Client: The target is a flavodoxin from Clostridia: MKGRLHYDSPYGSAEMVADAIGKEVNMIKEALLPAYMPEGIALMFLGCEGTKADKTTLGFISTMNPKRVANAALFCCNAKKSDNAINQMRDALKAVGVNVLDEAYVCNGKGGLFSGGKHPNADELAAAAKWARACVNKISD

The starting minibinder is: SRNRLILEKLIEIMKDKSPQIHEYLKSEKDRIVRVESARLDELMEKLEKQGEKIGDIEKDDDDFDDHEAYFESLLEEIKEIVEAAEQ

The two are predicted to dock like this:
């Protein structure tokens, strides 16, 4: 199966999740820019940070089509564990004809000096890996 | 120094945004300014930009906690550099 793993991670949280995904499903994590996408991708993991999908992320999605990417699986890190950015990405991908898997992964964002722990933590990274494996299995079957 | 001016600006911004960060910056300013490091200067530029962003948004902004957490993560990196320089 041809897979791709892309992320936008200004604060580093989505990169940590992407690293856990890539190790689990044997995909190399790649930033959005400069974006080159070959045709025939069966599954693209796409991740971002925050409660909104920014212009760079939406611009990247706008260049997709079903010949380039058949299915997308979405993930996001943010402190509220909001799925709003996921919903924006889903809508944009549907608009260009890419199928989006129903189950997305959302976890907390990078923690700080005074919080009780840094995020994503080990449990959240393990959950991301488990989610990613499930996505691959769904498409491979 | 430029880093002192940055910290003084950030202290004022954080007064009404994050009392905990405000007090931390006040207590650590002199330690940070004493350090001469290219890596520290890079982090200070990121810290200034992030602090200005926090200053421009409301505390009830949906992303405020993420912006604050990133600011704190930069402070943690700066703390590590300062502690290493004092060894």
């Amino acid at each position: 199966m041809k897979g791709r793993l892309h992320y936008d991670s200004p604060y580093g949280s989505a990169e940590m999740v992407a690293d856990a995904i890539g190790k689990e499903v044997n995909m190399i994590k790649e930033a959005l820019l400069p974006a080159y996408m070959p045709e025939g991708i069966a599954l693209m993991f796409l991740g971002c940070e925050g409660t909104k999908a920014d212009k760079t992320t939406l611009g990247f999605i706008s260049t997709m089509n079903p010949k380039r990417v058949a299915n997308a699986a979405l993930f996001c890190c943010n402190a509220k564990k909001s799925d709003n950015a996921i919903n924006q990405m889903r809508d944009a991908l549907k608009a260009v004809g890419v199928n989006v898997l129903d189950e997305a992964y959302v976890c907390n964002g990078k923690g700080g000096l005074f919080s009780g722990g840094k995020h994503p933590n080990a449990d959240e990274l393990a959950a991301a890996a488990k989610w990613a494996r499930a996505c691959v299995n769904k498409i491979s079957d | 120094s430029r880093n002192r001016l940055i910290l003084e600006k950030l202290i004022e911004i954080m007064k009404d945004k994050s009392p905990q960060i405000h007090e931390y910056l006040k207590s650590e300013k002199d330690r940070i300014v004493r350090v001469e490091s290219a890596r520290l200067d890079e982090l200070m530029e990121k810290l200034e930009k992030q602090g200005e962003k926090i200053g421009d948004i409301e505390k009830d902004d949906d992303d405020f906690d993420d912006h604050e957490a990133y600011f704190e993560s930069l402070l943690e990196e700066i703390k590590e550099i300062v502690e290493a320089a004092e060894q």

Consultant: All structures and outcomes here are computed, so every verdict on binding is a prediction rather than a measurement.

Client: In the first trial, does the binder keep its hold with arginine in place of Asp66 and isoleucine in place of Lys79?

Consultant: No, predicted binding is impaired. Asp66, in the binder's fourth helix, lay against the target's Asn78 and Ala79 and hydrogen-bonded to the Ala79 backbone, while binder Lys79 only grazed target Leu113. The variant has no reliable pose. A long, positive arginine may suit this lysine-rich patch poorly, but either change could be responsible.

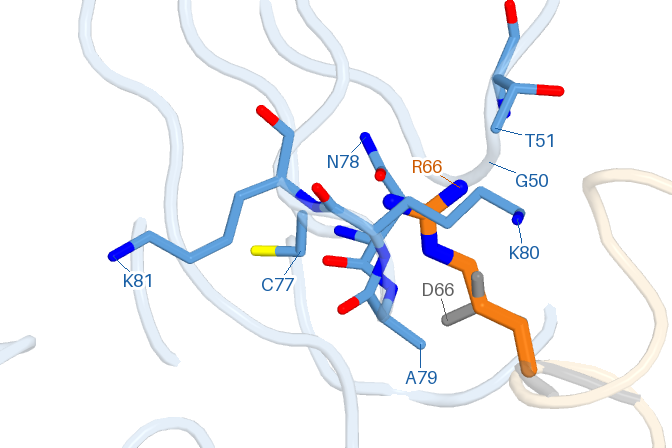
Arginine in place of binder Asp66, overlaid on the earlier pose near target Asn78 and Ala79, with the old side chain gray, the new one orange and target residues blue. The close-ups each come from a single predicted structure, whose polar contacts are dashed; a bond that most other predictions lack is treated as absent in the text.

Client: What is the net effect of aspartate in place of His67 and glycine in place of Glu76?

Consultant: No net effect is predicted. Aspartate keeps the histidine's hydrogen bond to target Tyr11 but loses its packing. Glycine gives up a salt bridge to target Lys118 and most contact with Leu113, which suggests that bridge is dispensable.

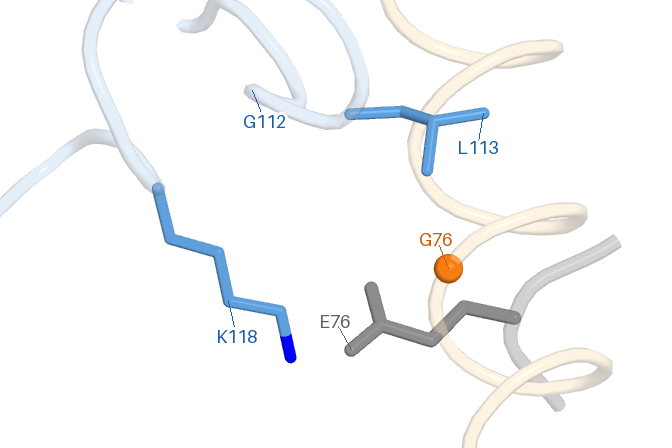
Glycine in place of binder Glu76, near target Leu113 and Lys118.

Client: Quick check on aspartate in place of Glu76: gain, loss, or wash?

Consultant: A predicted wash. The shorter acid still rests on target Leu113 and pairs with Lys118. The starting sequence remains the best design so far.

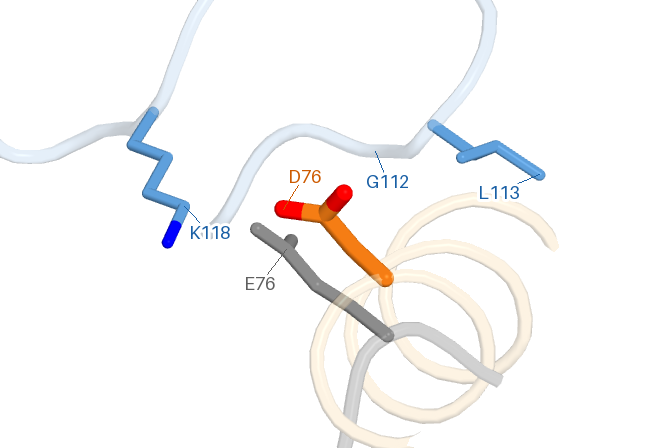
Aspartate in place of binder Glu76, with target Gly112, Leu113 and Lys118.

Client: Would glutamate in place of both Asp62 and Asp63 outcompete that design?

Consultant: Plausibly not; the predictions look evenly matched. Binder Asp62, in a loop, touched target Thr51, and Asp63, in the fourth helix, hydrogen-bonded to Thr51 and paired with Lys52. Both longer acids settle against Lys52, with Glu62 taking over the salt bridge. Binder Asp66 shifts toward target Gly50 and the Thr51 backbone, perhaps compensating.

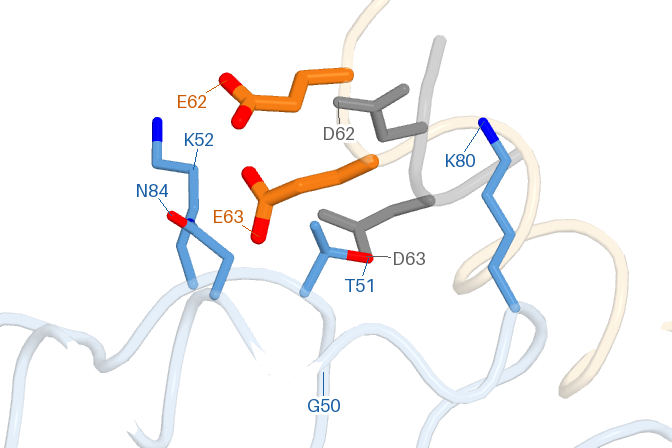
Glutamates in place of binder Asp62 and Asp63, near target Thr51 and Lys52.

Client: Would phenylalanine in place of Tyr24, with leucine in place of Tyr70, be preferred for engaging the target?

Consultant: No, the best design so far is predicted to bind better. Tyr24, in the binder's second helix, lay against target Leu113 and Phe114, and Tyr70, in the fourth, against target Tyr11. The variant cannot be placed with confidence, and this trial alone cannot say which change matters.

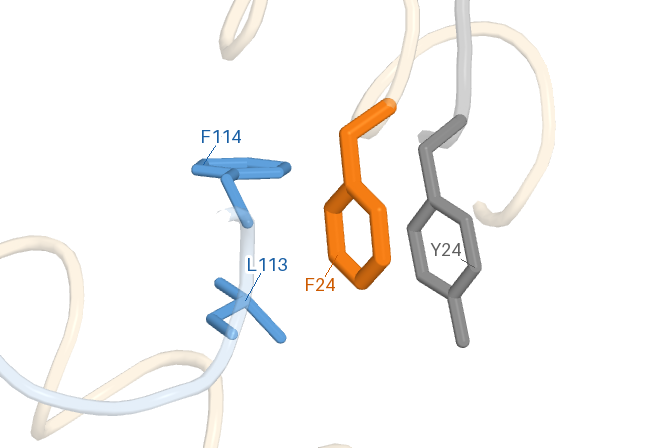
Phenylalanine in place of binder Tyr24, beside target Leu113 and Phe114.

Client: Does phenylalanine in place of Tyr24, now with alanine in place of Gly55, leave binding intact?

Consultant: Yes, essentially untouched in the prediction. Phenylalanine covers target Leu113 and Phe114 as tyrosine did, and binder position 55, in the third helix, makes no lasting target contact either way. That points toward Leu70 as the previous trial's problem, perhaps because target Tyr11 favors an aromatic neighbor.

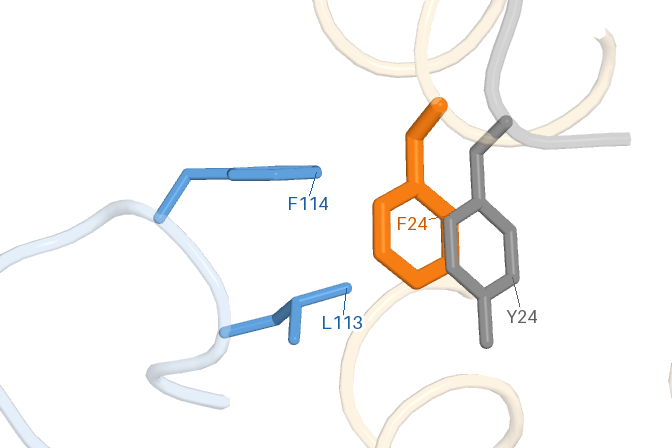
Phenylalanine in place of binder Tyr24, with target Leu113 and Phe114.

Client: What is the net effect of arginine in place of both Tyr24 and Glu72?

Consultant: A predicted net loss, with no dependable pose. Binder Glu72, in the fourth helix, hydrogen-bonded to the backbone of target Leu113 and Phe114. An acid can accept bonds from backbone NH groups, which arginine's side chain cannot. Position 24 also trades a ring for a charge beside hydrophobic residues, so both changes are suspect.

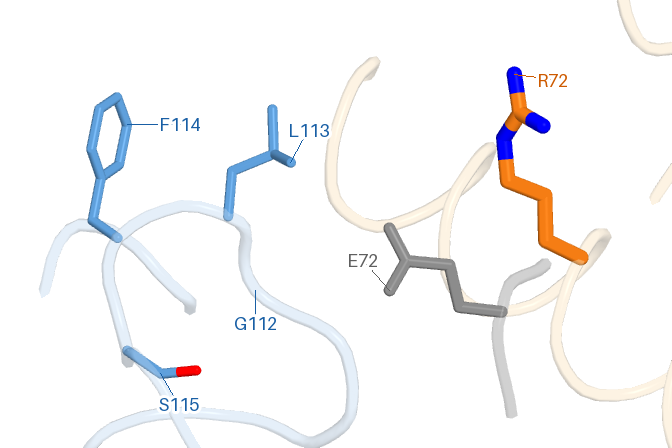
Arginine in place of binder Glu72, near the target loop from Gly112 to Ser115.

Client: Methionine in place of Gln20 and lysine in place of Tyr24: gain, loss, or wash?

Consultant: A predicted loss, again without a trustworthy pose. Both original residues sat against target Phe114 from the binder's second helix. Lysine may be a poor substitute for a ring on that greasy surface, though methionine's part is not isolated.

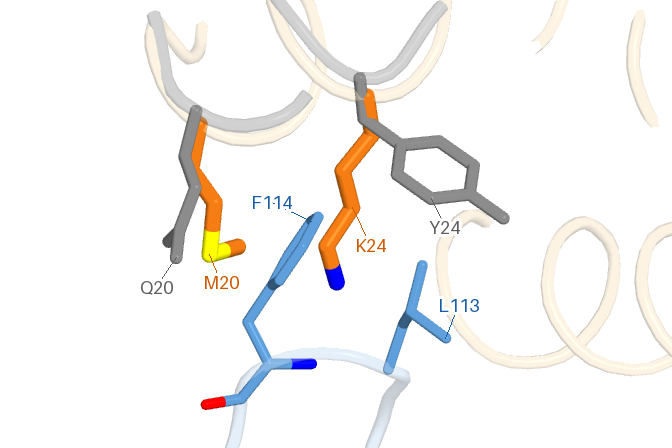
Methionine in place of binder Gln20 and lysine in place of Tyr24, overlaid on the earlier pose by target Leu113 and Phe114.

Client: Would aspartate in place of Glu72 outcompete the best design so far?

Consultant: Yes, the prediction suggests it would. Glutamate bonded to the backbone of target Leu113 and Phe114. Aspartate extends this along the backbone from Gly112 through Ser115 and adds a bond to the Ser115 side chain. The shorter arm probably seats its carboxylate better in the loop, much as backbone NH groups cradle a phosphate. Binder Gln50 also gains a hydrogen bond to target Tyr11, and binder Ser73 meets target Gly111. Asp72 is carried forward.

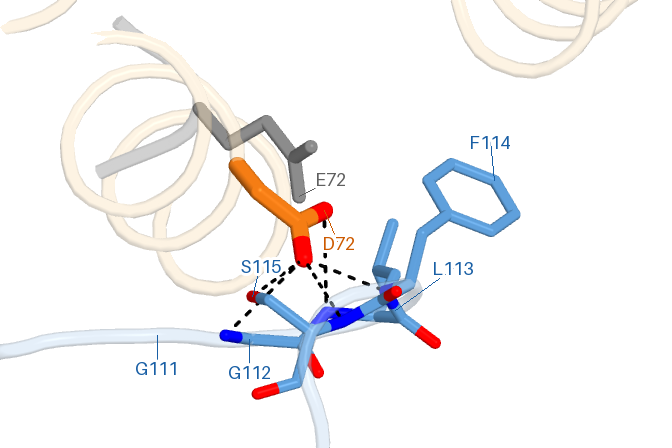
Aspartate in place of binder Glu72, with the target loop from Gly111 to Ser115.

Client: Would glutamate in place of both Gln50 and Asp62 be preferred?

Consultant: No, the best design so far has stronger predicted binding. Glu50, in the binder's third helix, keeps the glutamine's contacts with target Tyr11, but neighboring binder Lys53 loses its bond to that tyrosine. Glu62 still pairs with target Lys52, while its backbone lets go of Lys80. Either loss might contribute.

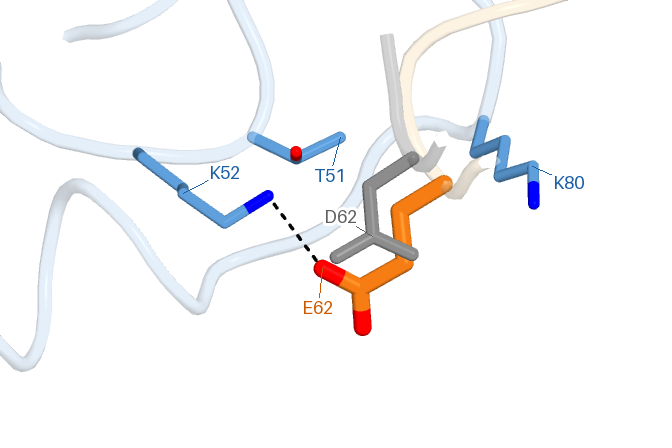
Glutamate in place of binder Asp62, near target Lys52 and Lys80.

Client: Does phenylalanine in place of Tyr24, on its own, leave binding intact?

Consultant: Yes, predicted binding is about the same. The ring still meets target Leu113 and Phe114, so the hydroxyl seems unnecessary. Binder Asp62 loses its backbone bond to target Lys80 here too, so that loss alone is a weak explanation for the previous trial. Tyr24 stays.

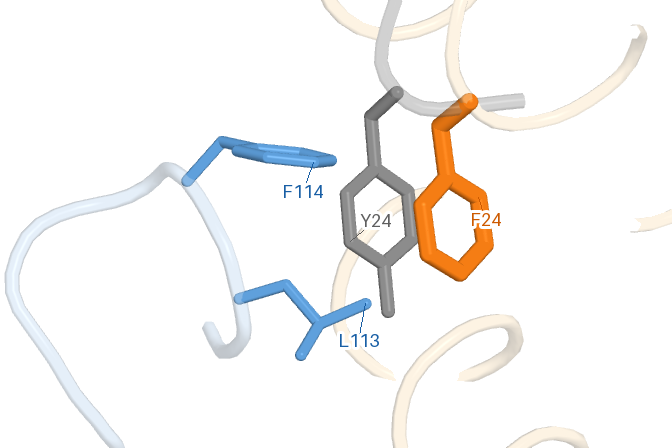
Phenylalanine in place of binder Tyr24, next to target Leu113 and Phe114.

Client: What is the net effect of lysine in place of Glu76?

Consultant: A net loss in predicted binding. Lysine still touches target Gly112 and Leu113 but brings a positive charge close to Lys118, and binder Asp72 loses its bond to the Gly112 backbone. Since glycine was tolerated here earlier, repulsion is a likelier cause than the missing acid.

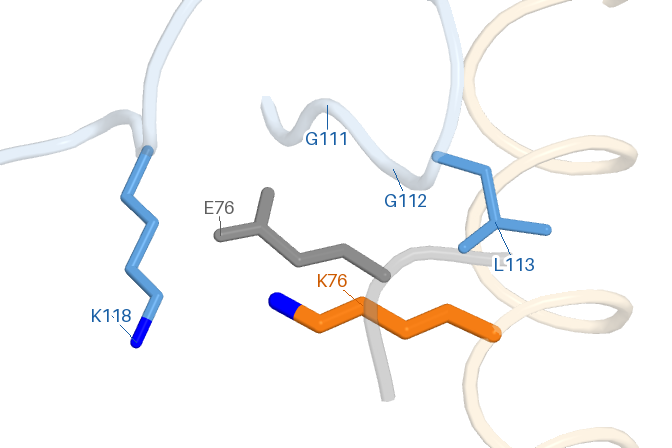
Lysine in place of binder Glu76, near target Gly112, Leu113 and Lys118.

Client: Valine in place of Ile57 and aspartate in place of Glu76: gain, loss, or wash?

Consultant: A predicted gain, and both changes are kept. The contacts do not explain it. Binder position 57 lies in a loop with no persistent target contact, and Asp76 retains the glutamate's contact with target Gly112 while withdrawing from Leu113 and Lys118. Aspartate alone was neutral before Asp72 arrived, so neither change can take the credit.

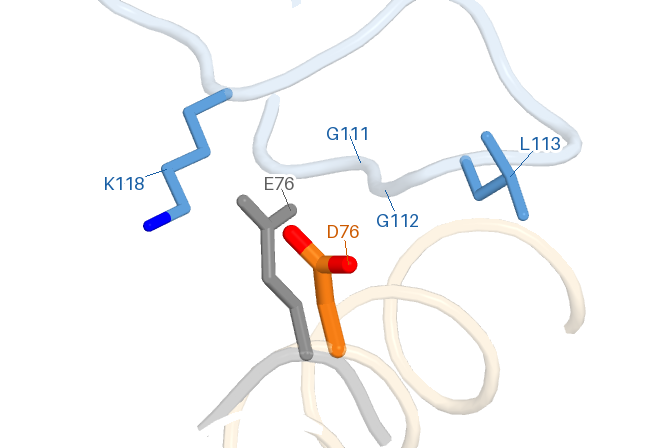
Aspartate in place of binder Glu76, with target Gly112, Leu113 and Lys118.

Client: Would tyrosine in place of Asp66, with leucine in place of Asp72, outcompete the best design so far?

Consultant: No, it is predicted to lose by a wide margin. Tyr66 spreads over more of the target, including Tyr11, Glu49 and Gly109, and bonds to Ser13, but gives up the Ala79 backbone bond. Leu72 touches the target's Gly112 to Phe114, yet the carboxylate's network is gone, leaving a main-chain bond to Leu113. Extra packing apparently cannot replace well-placed polar bonds, though the two changes are not separated.

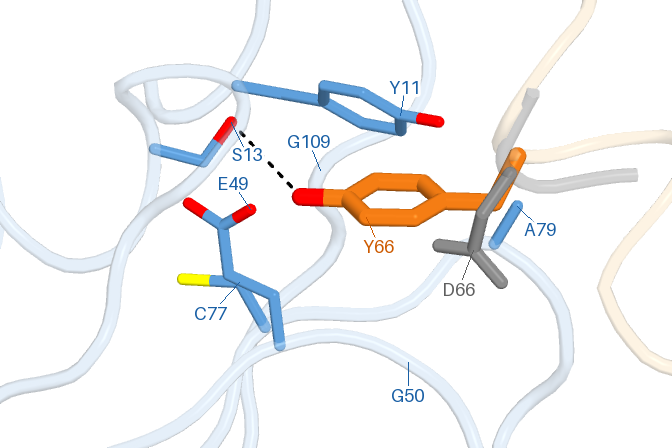
Tyrosine in place of binder Asp66, among target Tyr11, Ser13, Glu49 and Ala79.

Client: Would glutamate in place of Asp63 be preferred?

Consultant: No, the best design so far is predicted to bind far better. Aspartate hydrogen-bonded to both the backbone and side chain of target Thr51, whereas glutamate only brushes Lys52. The added carbon probably carries the acid past its partner. Glu63 was tolerated earlier alongside Glu62, but in a different design whose contacts rearranged.

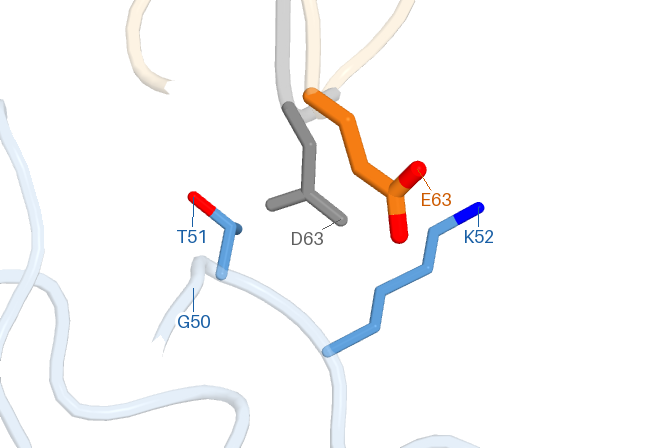
Glutamate in place of binder Asp63, near target Gly50, Thr51 and Lys52.

Client: Do valine in place of Glu68 and glycine in place of Ala69 leave binding intact?

Consultant: Yes, and they improve it in the prediction, so both are carried forward. Both sit in the binder's fourth helix. Position 68 has no regular target contact before or after, and glycine, like alanine, only skims target Lys110, Gly111 and Ser115. Binder Asp76 gains a bond to the target's Leu113 backbone, and binder Asp62 meets target Thr51. Removing the methyl may let the helix settle against the loop, but valine could also contribute.

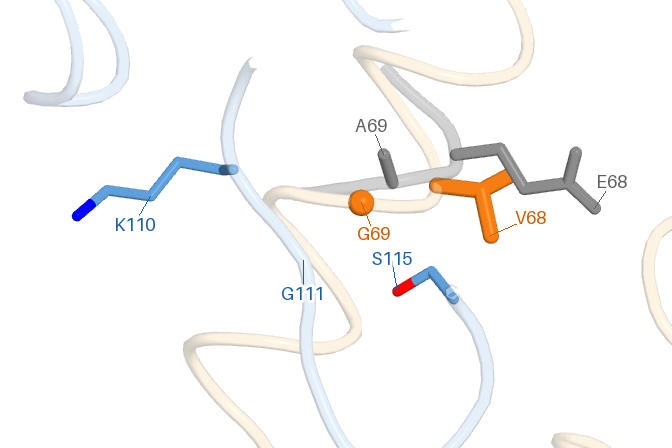
Valine in place of binder Glu68 and glycine in place of Ala69, near target Lys110, Gly111 and Ser115.

Client: What is the net effect of tyrosine in place of His67 and serine in place of Gly69?

Consultant: A predicted net loss. Tyr67 rests on target Tyr11 without the histidine's hydrogen bond. Ser69 gains a bond to target Ser115, but binder Asp76 loses its hold on the Leu113 backbone. The missing Tyr11 bond or added bulk at 69 could be responsible.

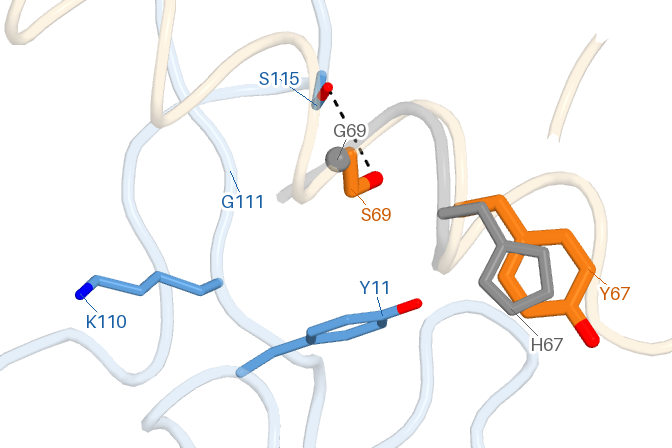
Tyrosine in place of binder His67 and serine in place of Gly69, with target Tyr11 and Ser115.

Client: Which design comes out best overall?

Consultant: The one carrying Val57, Val68, Gly69, Asp72 and Asp76. It has a confidently modelled interface and is predicted to bind far better than the start.

Its sequence is: SRNRLILEKLIEIMKDKSPQIHEYLKSEKDRIVRVESARLDELMEKLEKQGEKIGDVEKDDDDFDDHVGYFDSLLDEIKEIVEAAEQ

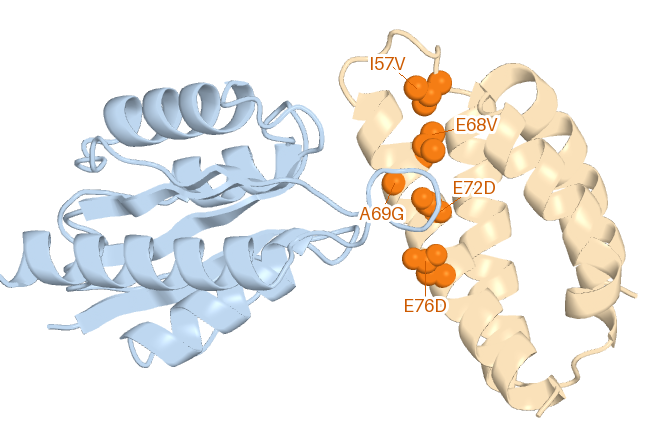
The final complex, with the target pale blue, the binder pale orange and side chains that differ from the start as orange spheres.

Client: What does this target want from a binder?

Consultant: The predictions favor short acids placed against its loops. The clearest cases are binder Asp72, bonding along the target backbone from Gly112 to Ser115, and binder Asp63, holding target Thr51. Binder Asp66 at the target's Ala79 backbone also looks worth keeping, although it was never replaced alone.

Around these, they favor an aromatic ring at binder position 24, joining Gln20 and Ile21 against target Phe114. Target Tyr11 is met by the binder's Tyr70 ring and by hydrogen bonds from Gln50, Lys53 and His67. The best design has glycine at 69 and aspartate at 76, though both arrived with other changes.

The predictions argue against lengthening Asp63 or Asp72 and against a positive charge at 76. With less certainty, because the changes came in pairs, they also disfavor positive residues at 24, 66 and 72, leucine at 70, and trading the anchoring aspartates for bulky uncharged side chains.